Student: The target is the thioredoxin domain of bovine mitochondrial thioredoxin: TFNIQDGPDFQDRVVNSETPVVVDFHAQWCGPCKILGPRLEKVVAKQHGKVVMAKVDIDDHTDLALEYEVSAVPTVLAMKNGDVVDKFVGIKDEDQLEAFLKKLIG

The starting antibody Fv is: VH: QVQLVQSGAEVKKPGASVKVSCKASGYTFTSHYMNWVRQAPRQGLEWMGMIEPKNDVTRYAQKFKDRVTMTRDTSTSTVYMELSSLRSEDTAVYYCARLDLAVTEGEPDNYWGQGTLVTVSS VL: DIVMTQTPLSLSVTPGQPASISCRSSESLLVLDDINLLYWYLHKPGQPPQLLIYLASNRFSGVPDRFSGSGSGTDFTLKISRVEAEDVGVYYCMQDLQLPLTFGGGTKVEIK

The two are predicted to dock like this:
Amino acid sequence: TFNIQDGPDFQDRVVNSETPVVVDFHAQWCGPCKILGPRLEKVVAKQHGKVVMAKVDIDDHTDLALEYEVSAVPTVLAMKNGDVVDKFVGIKDEDQLEAFLKKLIG
Amino acid sequence: QVQLVQSGAEVKKPGASVKVSCKASGYTFTSHYMNWVRQAPRQGLEWMGMIEPKNDVTRYAQKFKDRVTMTRDTSTSTVYMELSSLRSEDTAVYYCARLDLAVTEGEPDNYWGQGTLVTVSS
Amino acid sequence: DIVMTQTPLSLSVTPGQPASISCRSSESLLVLDDINLLYWYLHKPGQPPQLLIYLASNRFSGVPDRFSGSGSGTDFTLKISRVEAEDVGVYYCMQDLQLPLTFGGGTKVEIK
């Protein structure tokens, strides 16, 4: 799990990633984000490196939030080969998160 | 030790503006949002908005959106809240507060300034 | 906006007697089946608000164990098992599920 630092960082570690990436768009003021984030990290860890998790603070990276049409938090994107292949808005339980990741991994 | 020190009490006439300052110390100023909350005698506590000092990002409660402006000066670690077109119902104690509320480890932040009384009277 | 409704508006309590304050939210504050984004504050005259309870039931450090929070979803309760003189003030519930942060209307607690 890693926090995106800037646009080039996102390009290198998410868009150009050889491994599928879940991207967690969040904000420090978002109570639900503070709850979802650790839960998603836990479920990602169970995948033993088949997926990685990137975190984007929408107030630090308003350009990324705009580019990916993120208007609410939390929003989670599933990305593969630089493309968004799935997303959800809001909170999911562990079973829903596992299902989301299975679609991304295959 | 985290401290939030606010500017002194103000008396204003209806239609005027007020600008309250909040100087932060004891932590990295740019790492945390600053909230503004007011306490009016008949209305209780109201969240007015917040500012992220790092990027100058603001979010305002809809009630105040057209009348409030929050700014900051990172060189003095100070945030400002300006409320315009004052009315008698804006008479309140205004607080700045650092609040990191939803935590998974440890305890939430609970750091408040001492409050600034703003009285609006004709 | 999430509306927070507190009852009663005021309590006059004999020292040493219990007090109970109710808070109802217009939307569920429960996330992930076990976490409620609800907070209780005490506001004493001349002082900033003080956090008492976070996440519905956790006492903030330094808060006496006579204070307890309970409830889930839309209905929450703050209890003071034995009210003391220092407990006088206005109690507020607050939600952190979404912006704007919203508070209940307050419950004034006085000693009889």

Tutor: Every structure and binding effect discussed here is predicted by computation rather than measured.

Student: With each chain numbered sequentially, and HC and LC marking the binder's heavy and light chains, what do HC Y33E and HC A102S do?

Tutor: HC Y33 rests against target Q28, W29 and D59, hydrogen bonding to Q28 and D59, while HC A102 touches target G31 and K34. Computed binding goes down sharply, with no reliable pose. Placing glutamate beside target D59 may cause repulsion, though the serine could also contribute.

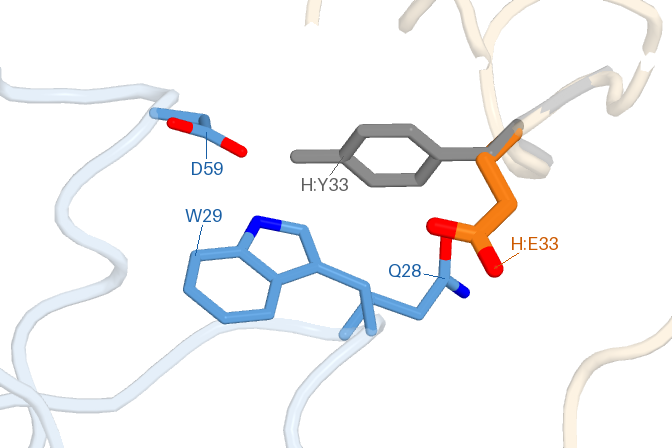
HC Y33E laid onto the earlier pose near target Q28, W29 and D59, with the old side chain gray, the new one orange and target residues blue. In every panel, a dashed line is a polar contact in that particular model; the discussion ignores those that don't recur across predictions.

Student: What about HC A102D with LC D34Q?

Tutor: The alanine sits against target G31 and K34, and LC D34 only grazes target R39. This mutant is much less likely to bind, by the model. Its placement is uncertain, but the alanine's niche may be too snug for a charged group, despite the nearby lysine.

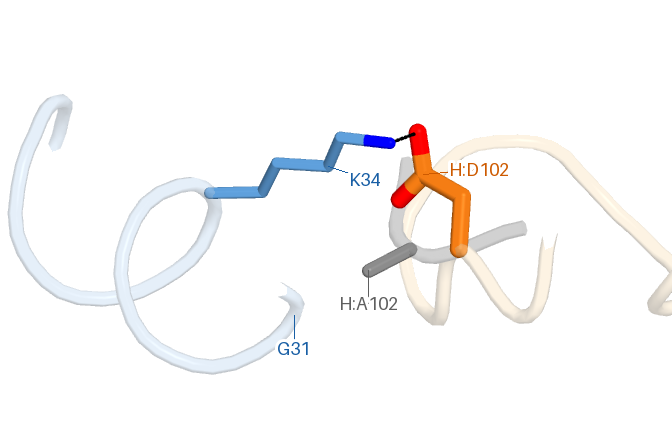
HC A102D beside target G31 and K34.

Student: And LC I35M with LC L37T?

Tutor: LC I35 meets the target's own I35, and LC L37 covers target G31 and P32. The pair is expected to reduce affinity greatly. No clear pose emerges; flexible methionine and short, polar threonine may cover this nonpolar patch poorly.

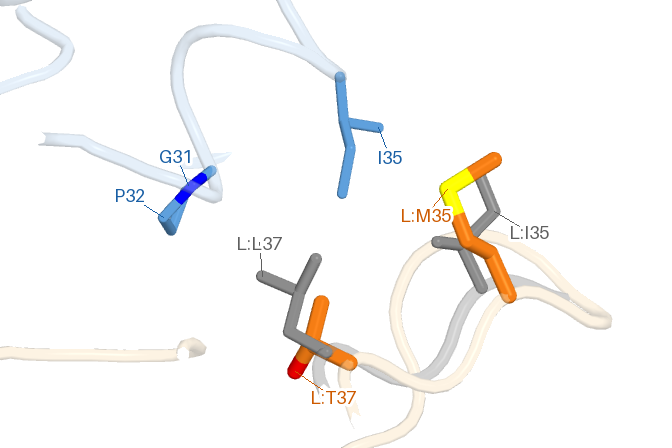
LC L37T and LC I35M with target G31, P32 and I35.

Student: How does HC V57N with LC L32V fare?

Tutor: HC V57 touches target D59, and LC L32 lies against target I35, R39 and I91. Computed binding goes up, so this becomes the template. HC N57 hydrogen bonds to the backbone of target D59, and LC V32 contacts target R39, I91 and D93. Nearby, LC V31 reaches target P32 and LC D33 gains a salt bridge to target R39. The smaller valine may let its loop settle closer, but either mutation could be responsible.

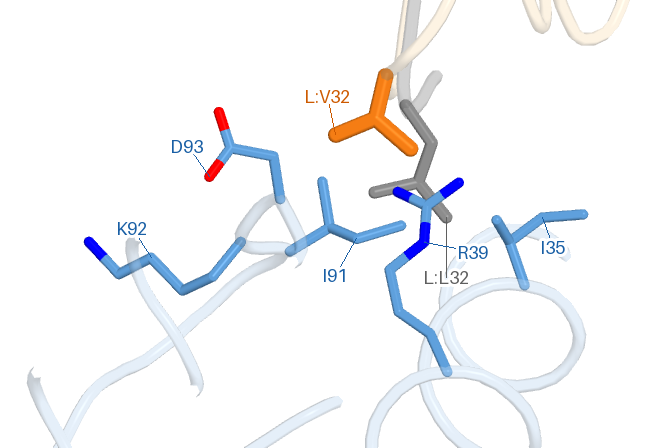
LC L32V among target I35, R39, I91, K92 and D93.

Student: What happens with HC Y33G and LC V31I?

Tutor: The tyrosine contacts target Q28, W29 and D59, and the valine touches target P32, I35 and I91. By the model, binding becomes far less likely, and no dependable pose results. Glycine presumably leaves a gap, while isoleucine might crowd its neighbors.

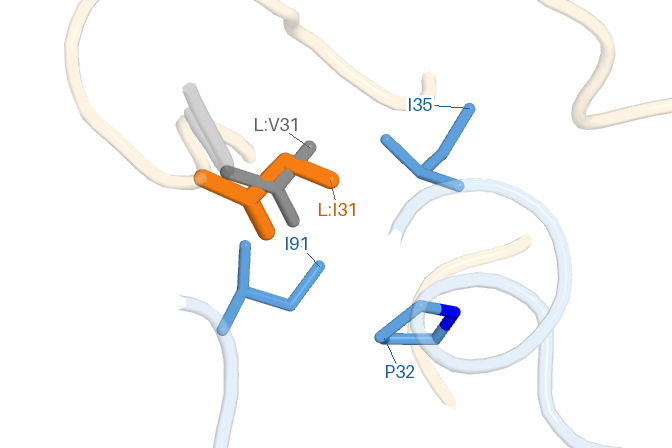
LC V31I near target P32, I35 and I91.

Student: And HC R59L with LC D33E?

Tutor: HC R59 leans on target W29 and forms a salt bridge with target D59; LC D33 pairs with target R39. Computed binding falls steeply. The new contacts are unresolved, but leucine cannot form a salt bridge, and the longer glutamate may misplace its charge.

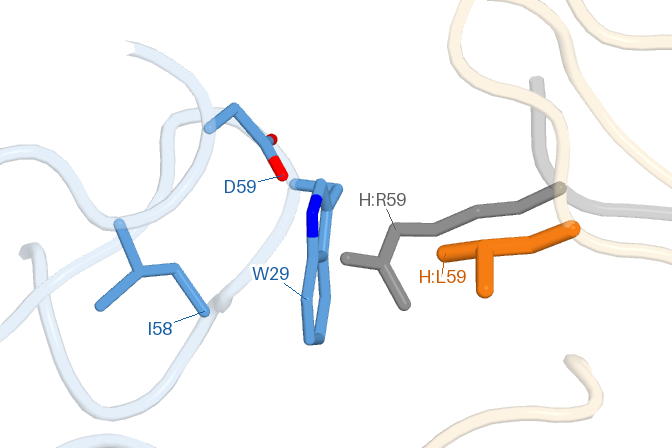
HC R59L beside target W29, I58 and D59.

Student: What does HC N55T do alone?

Tutor: The asparagine hydrogen bonds to target D60. Replacing it is expected to reduce affinity. There is no trustworthy pose, though threonine's hydroxyl may lack the reach to keep that bond.

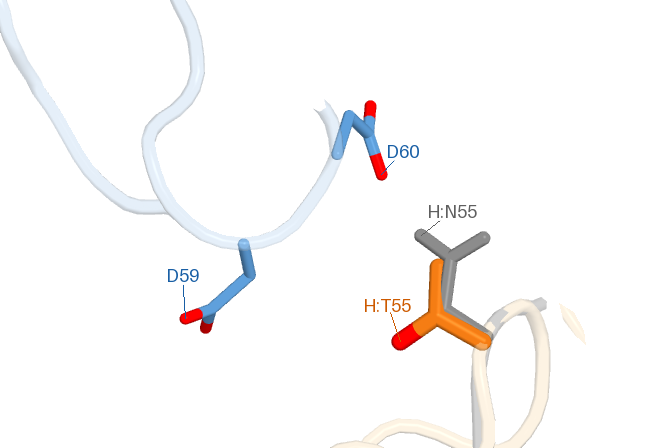
HC N55T with target D59 and D60.

Student: And HC Y33I?

Tutor: The tyrosine lies against target Q28 and W29 and hydrogen bonds to target D59. This mutation is expected to enhance affinity, and it joins the template. Isoleucine keeps the packing without that hydrogen bond. HC E52 gains a hydrogen bond to target Q28 and HC K54 meets target D60, although LC V31 leaves target P32. A compact hydrophobic side chain may let the neighboring heavy-chain loop approach more closely.

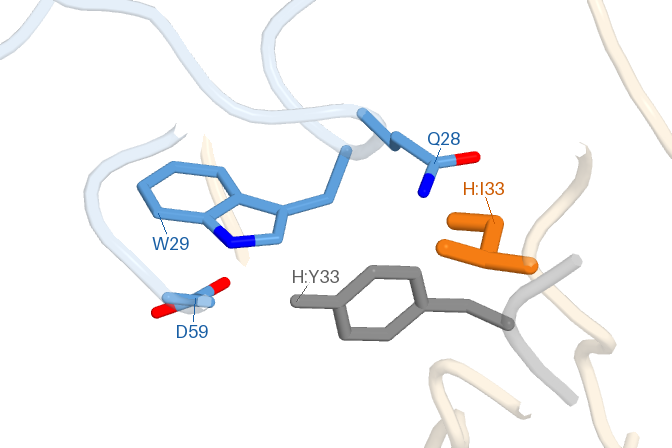
HC Y33I against target Q28, W29 and D59.

Student: What about HC V103I?

Tutor: That valine has no lasting contact with the target. Computed binding is essentially unchanged, so the template keeps valine. Isoleucine finds no steady partner either, which probably explains the indifference.

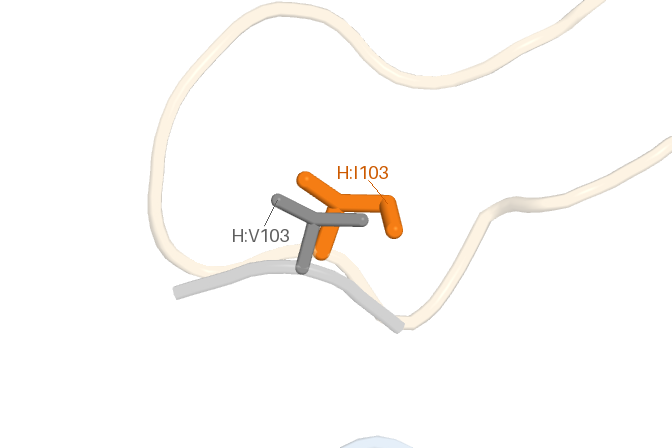
HC V103I, with no target residue close enough to draw.

Student: How does HC I33N fare?

Tutor: The isoleucine nestles against target Q28 and W29. With asparagine, computed binding drops a long way and the pose is uncertain. Since the two are similar in size, nonpolar character seems to matter here.

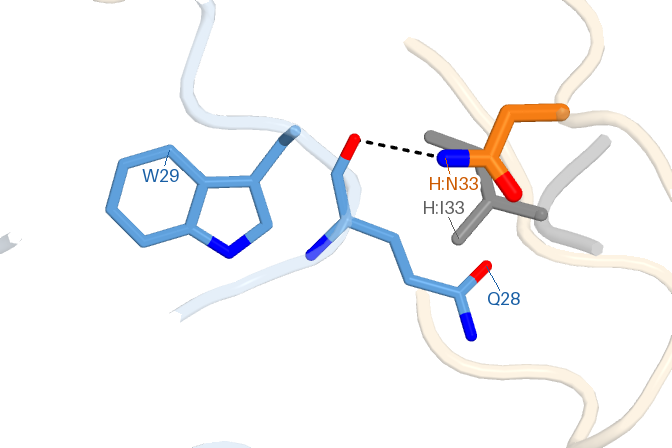
HC I33N near target Q28 and W29.

Student: And HC R59M with LC I35W?

Tutor: The arginine engages target W29 and D59, and LC I35 touches target I35. The model makes this mutant far less likely to bind and cannot place it reliably. Methionine, like leucine, lacks the charge for the salt bridge, and tryptophan may be too bulky. Their effects cannot be separated.

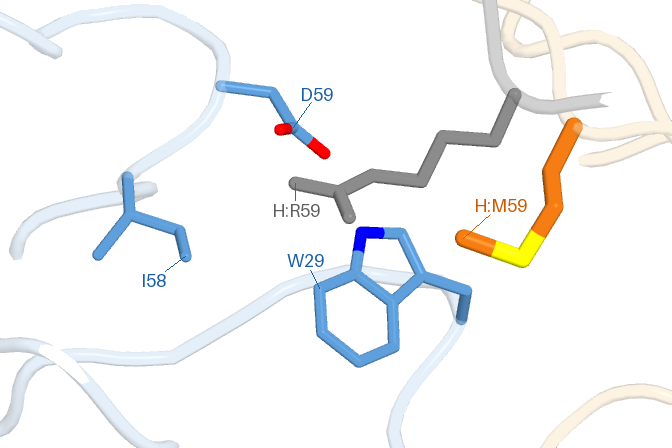
HC R59M with target W29, I58 and D59.

Student: What comes of HC H32K with HC A102F?

Tutor: HC H32 just brushes target Q28, while HC A102 now fits against target G31, K34 and I35. Together the mutations are expected to reduce affinity severely. Without a firm pose, my inference is that a phenyl ring overfills a space suited to a methyl group, though the lysine may matter too.

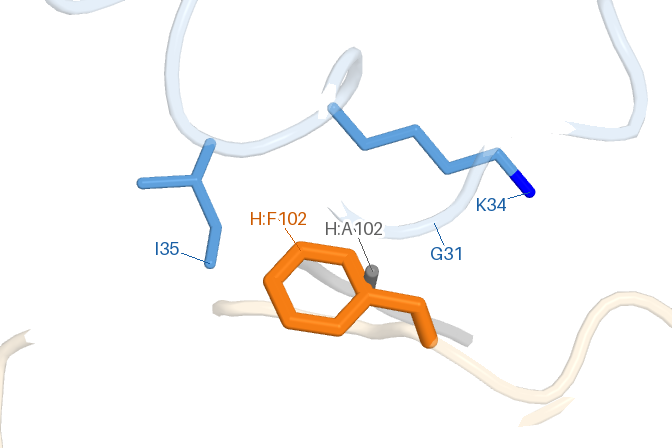
HC A102F beside target G31, K34 and I35.

Student: And HC I33P with HC A102S?

Tutor: The isoleucine covers target Q28 and W29, and the alanine meets target G31, K34 and I35. Computed binding goes far down. Proline loses target W29, and serine loses target K34. Also gone are the hydrogen bonds from HC E52 to target Q28 and from HC N55 to the target D59 backbone, plus the HC K54 contact with target D60. Proline may distort its loop and unsettle the next, but neither mutation is isolated.

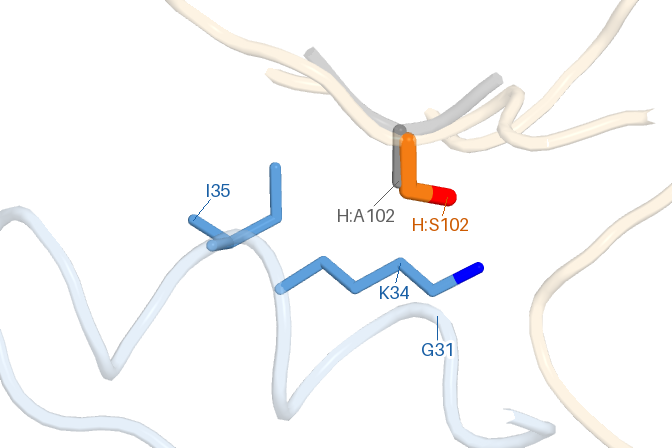
HC A102S with target G31, K34 and I35.

Student: What about HC N57Y with LC L37Y?

Tutor: The asparagine bonds to the backbone of target D59, and the leucine lies over target G31 and P32. Binding is much less likely, by the model, with no convincing arrangement. Large rings may not fit where the binder runs so near the target's backbone.

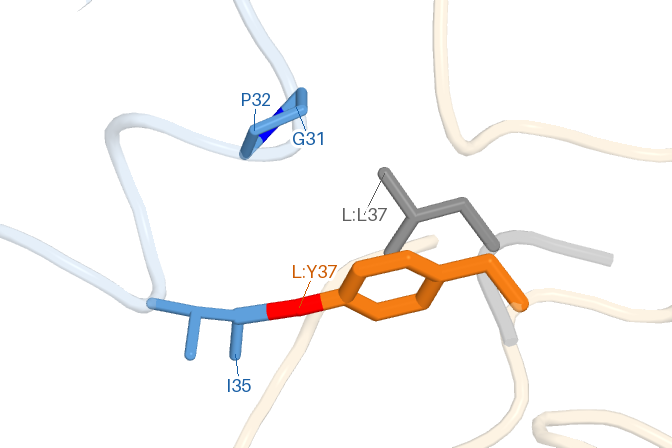
LC L37Y near target G31, P32 and I35.

Student: And HC E52D with HC N57V?

Tutor: HC E52 hydrogen bonds to target Q28 but sits near the like charges of target D57 and D59. HC N57 touches target D59 and bonds to its backbone. Computed binding rises, and both mutations enter the template. HC D52 keeps the Q28 bond and remains near target D57 but no longer near D59, which plausibly eases repulsion. HC V57, the starting residue restored, contacts target D59 without a hydrogen bond. Each mutation's share is unknown.

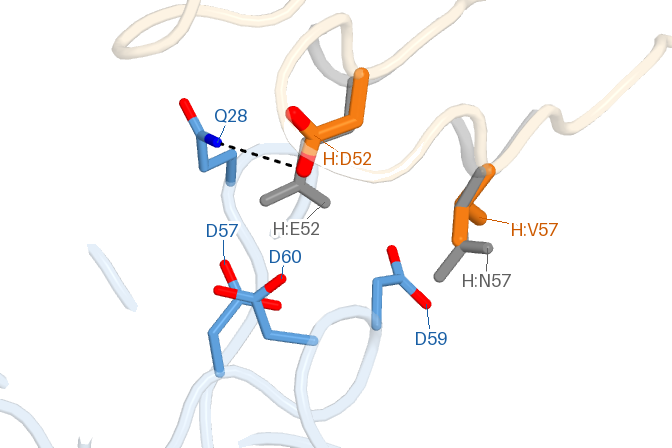
HC E52D and HC N57V among target Q28, D57, D59 and D60.

Student: What does HC I33H do?

Tutor: The isoleucine contacts target Q28 and W29, with a backbone hydrogen bond to Q28. Histidine is expected to reduce affinity greatly. It still touches both residues, and HC D52 even escapes target D57, but HC K54 loses target D60 and LC D96 loses its backbone bond to target G31. The contacts explain this only partly; a polar ring may shift the overall fit.

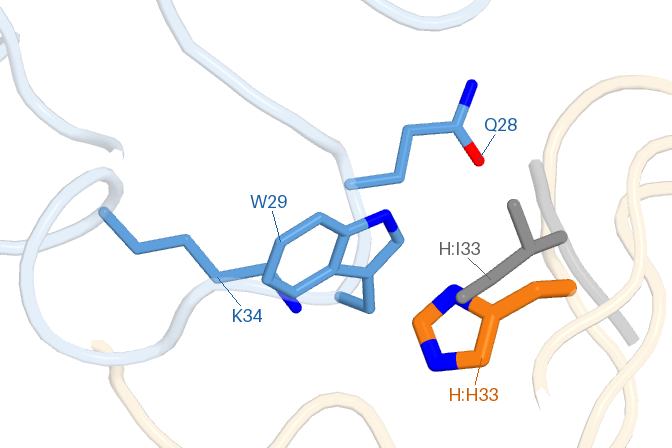
HC I33H with target Q28, W29 and K34.

Student: How about HC D100Y with LC D96Y?

Tutor: HC D100 forms a salt bridge with target K34, and LC D96 bonds to target G31, backbone to backbone. Computed binding plunges, leaving no credible pose. Tyrosine cannot replace the charge pairing, and the added bulk could disturb the backbone bond.

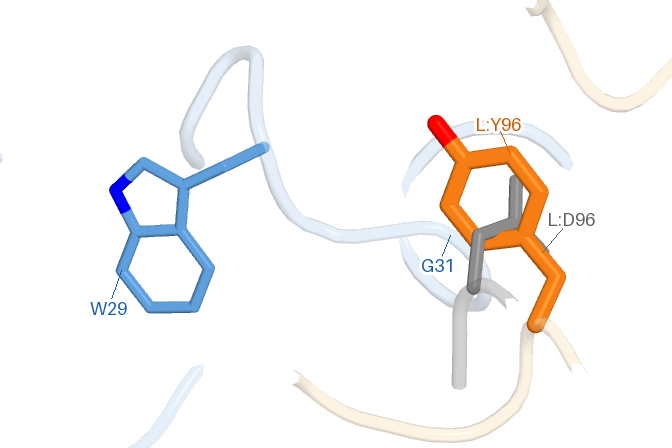
LC D96Y near target W29 and G31.

Student: And HC N55Y?

Tutor: The asparagine hydrogen bonds to target D60 and the backbone of target D59. By the model, this mutant is far less likely to bind. Tyrosine touches and bonds to target D60, but the backbone bond disappears, and HC K54 loses both its packing and its salt bridge with D60. The ring probably displaces that lysine.

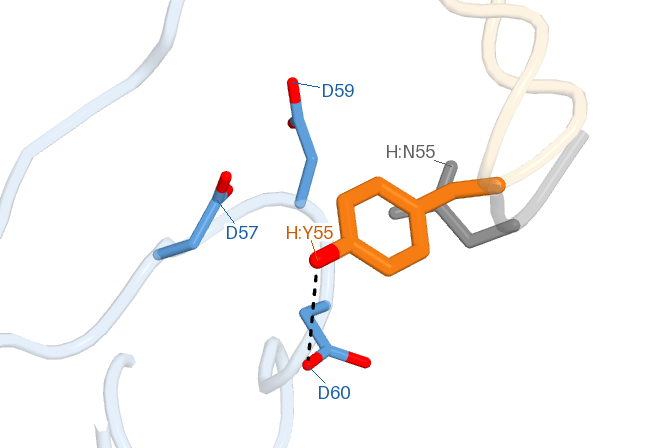
HC N55Y beside target D57, D59 and D60.

Student: Which design comes out best overall?

Tutor: The template carrying HC Y33I, HC E52D and LC L32V, with HC 57 back at valine. Its computed binding is far above the start's, and its interface is confidently predicted. The sequence is: VH: QVQLVQSGAEVKKPGASVKVSCKASGYTFTSHIMNWVRQAPRQGLEWMGMIDPKNDVTRYAQKFKDRVTMTRDTSTSTVYMELSSLRSEDTAVYYCARLDLAVTEGEPDNYWGQGTLVTVSS VL: DIVMTQTPLSLSVTPGQPASISCRSSESLLVVDDINLLYWYLHKPGQPPQLLIYLASNRFSGVPDRFSGSGSGTDFTLKISRVEAEDVGVYYCMQDLQLPLTFGGGTKVEIK

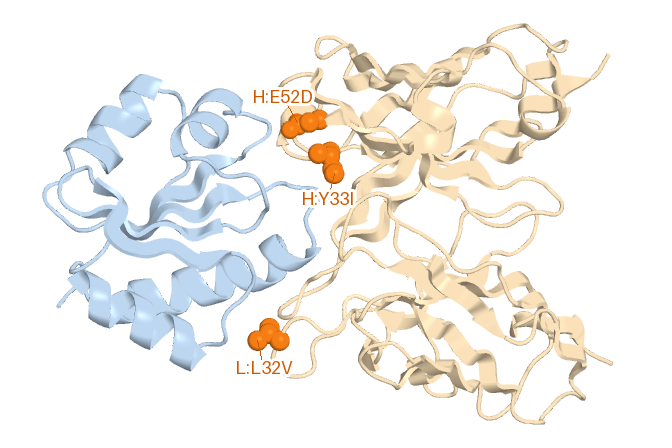
The final complex, with the target pale blue, the binder pale orange and side chains that differ from the start as orange spheres.

Student: So what does this target want from a binder?

Tutor: The predictions favor nonpolar cover for target W29, with isoleucine at HC 33 supported by HC M50 and LC L99. Along target G31, P32, I35 and I91, they favor a small alanine at HC 102 and aliphatic side chains at LC 31, 32, 35 and 37.

Around that core, they favor complementary charges: HC R59 and HC K54 for target D59 and D60, and HC D100 and LC D33 for target K34 and R39. Asparagine at HC 55 and a short aspartate at HC 52 supply hydrogen bonds.

They argue against asparagine or histidine at HC 33 and against replacing HC N55. Less certainly, since those mutations come in pairs, they also disfavor removing salt bridges, enlarging HC A102 or putting aromatic rings at LC 35 and 37.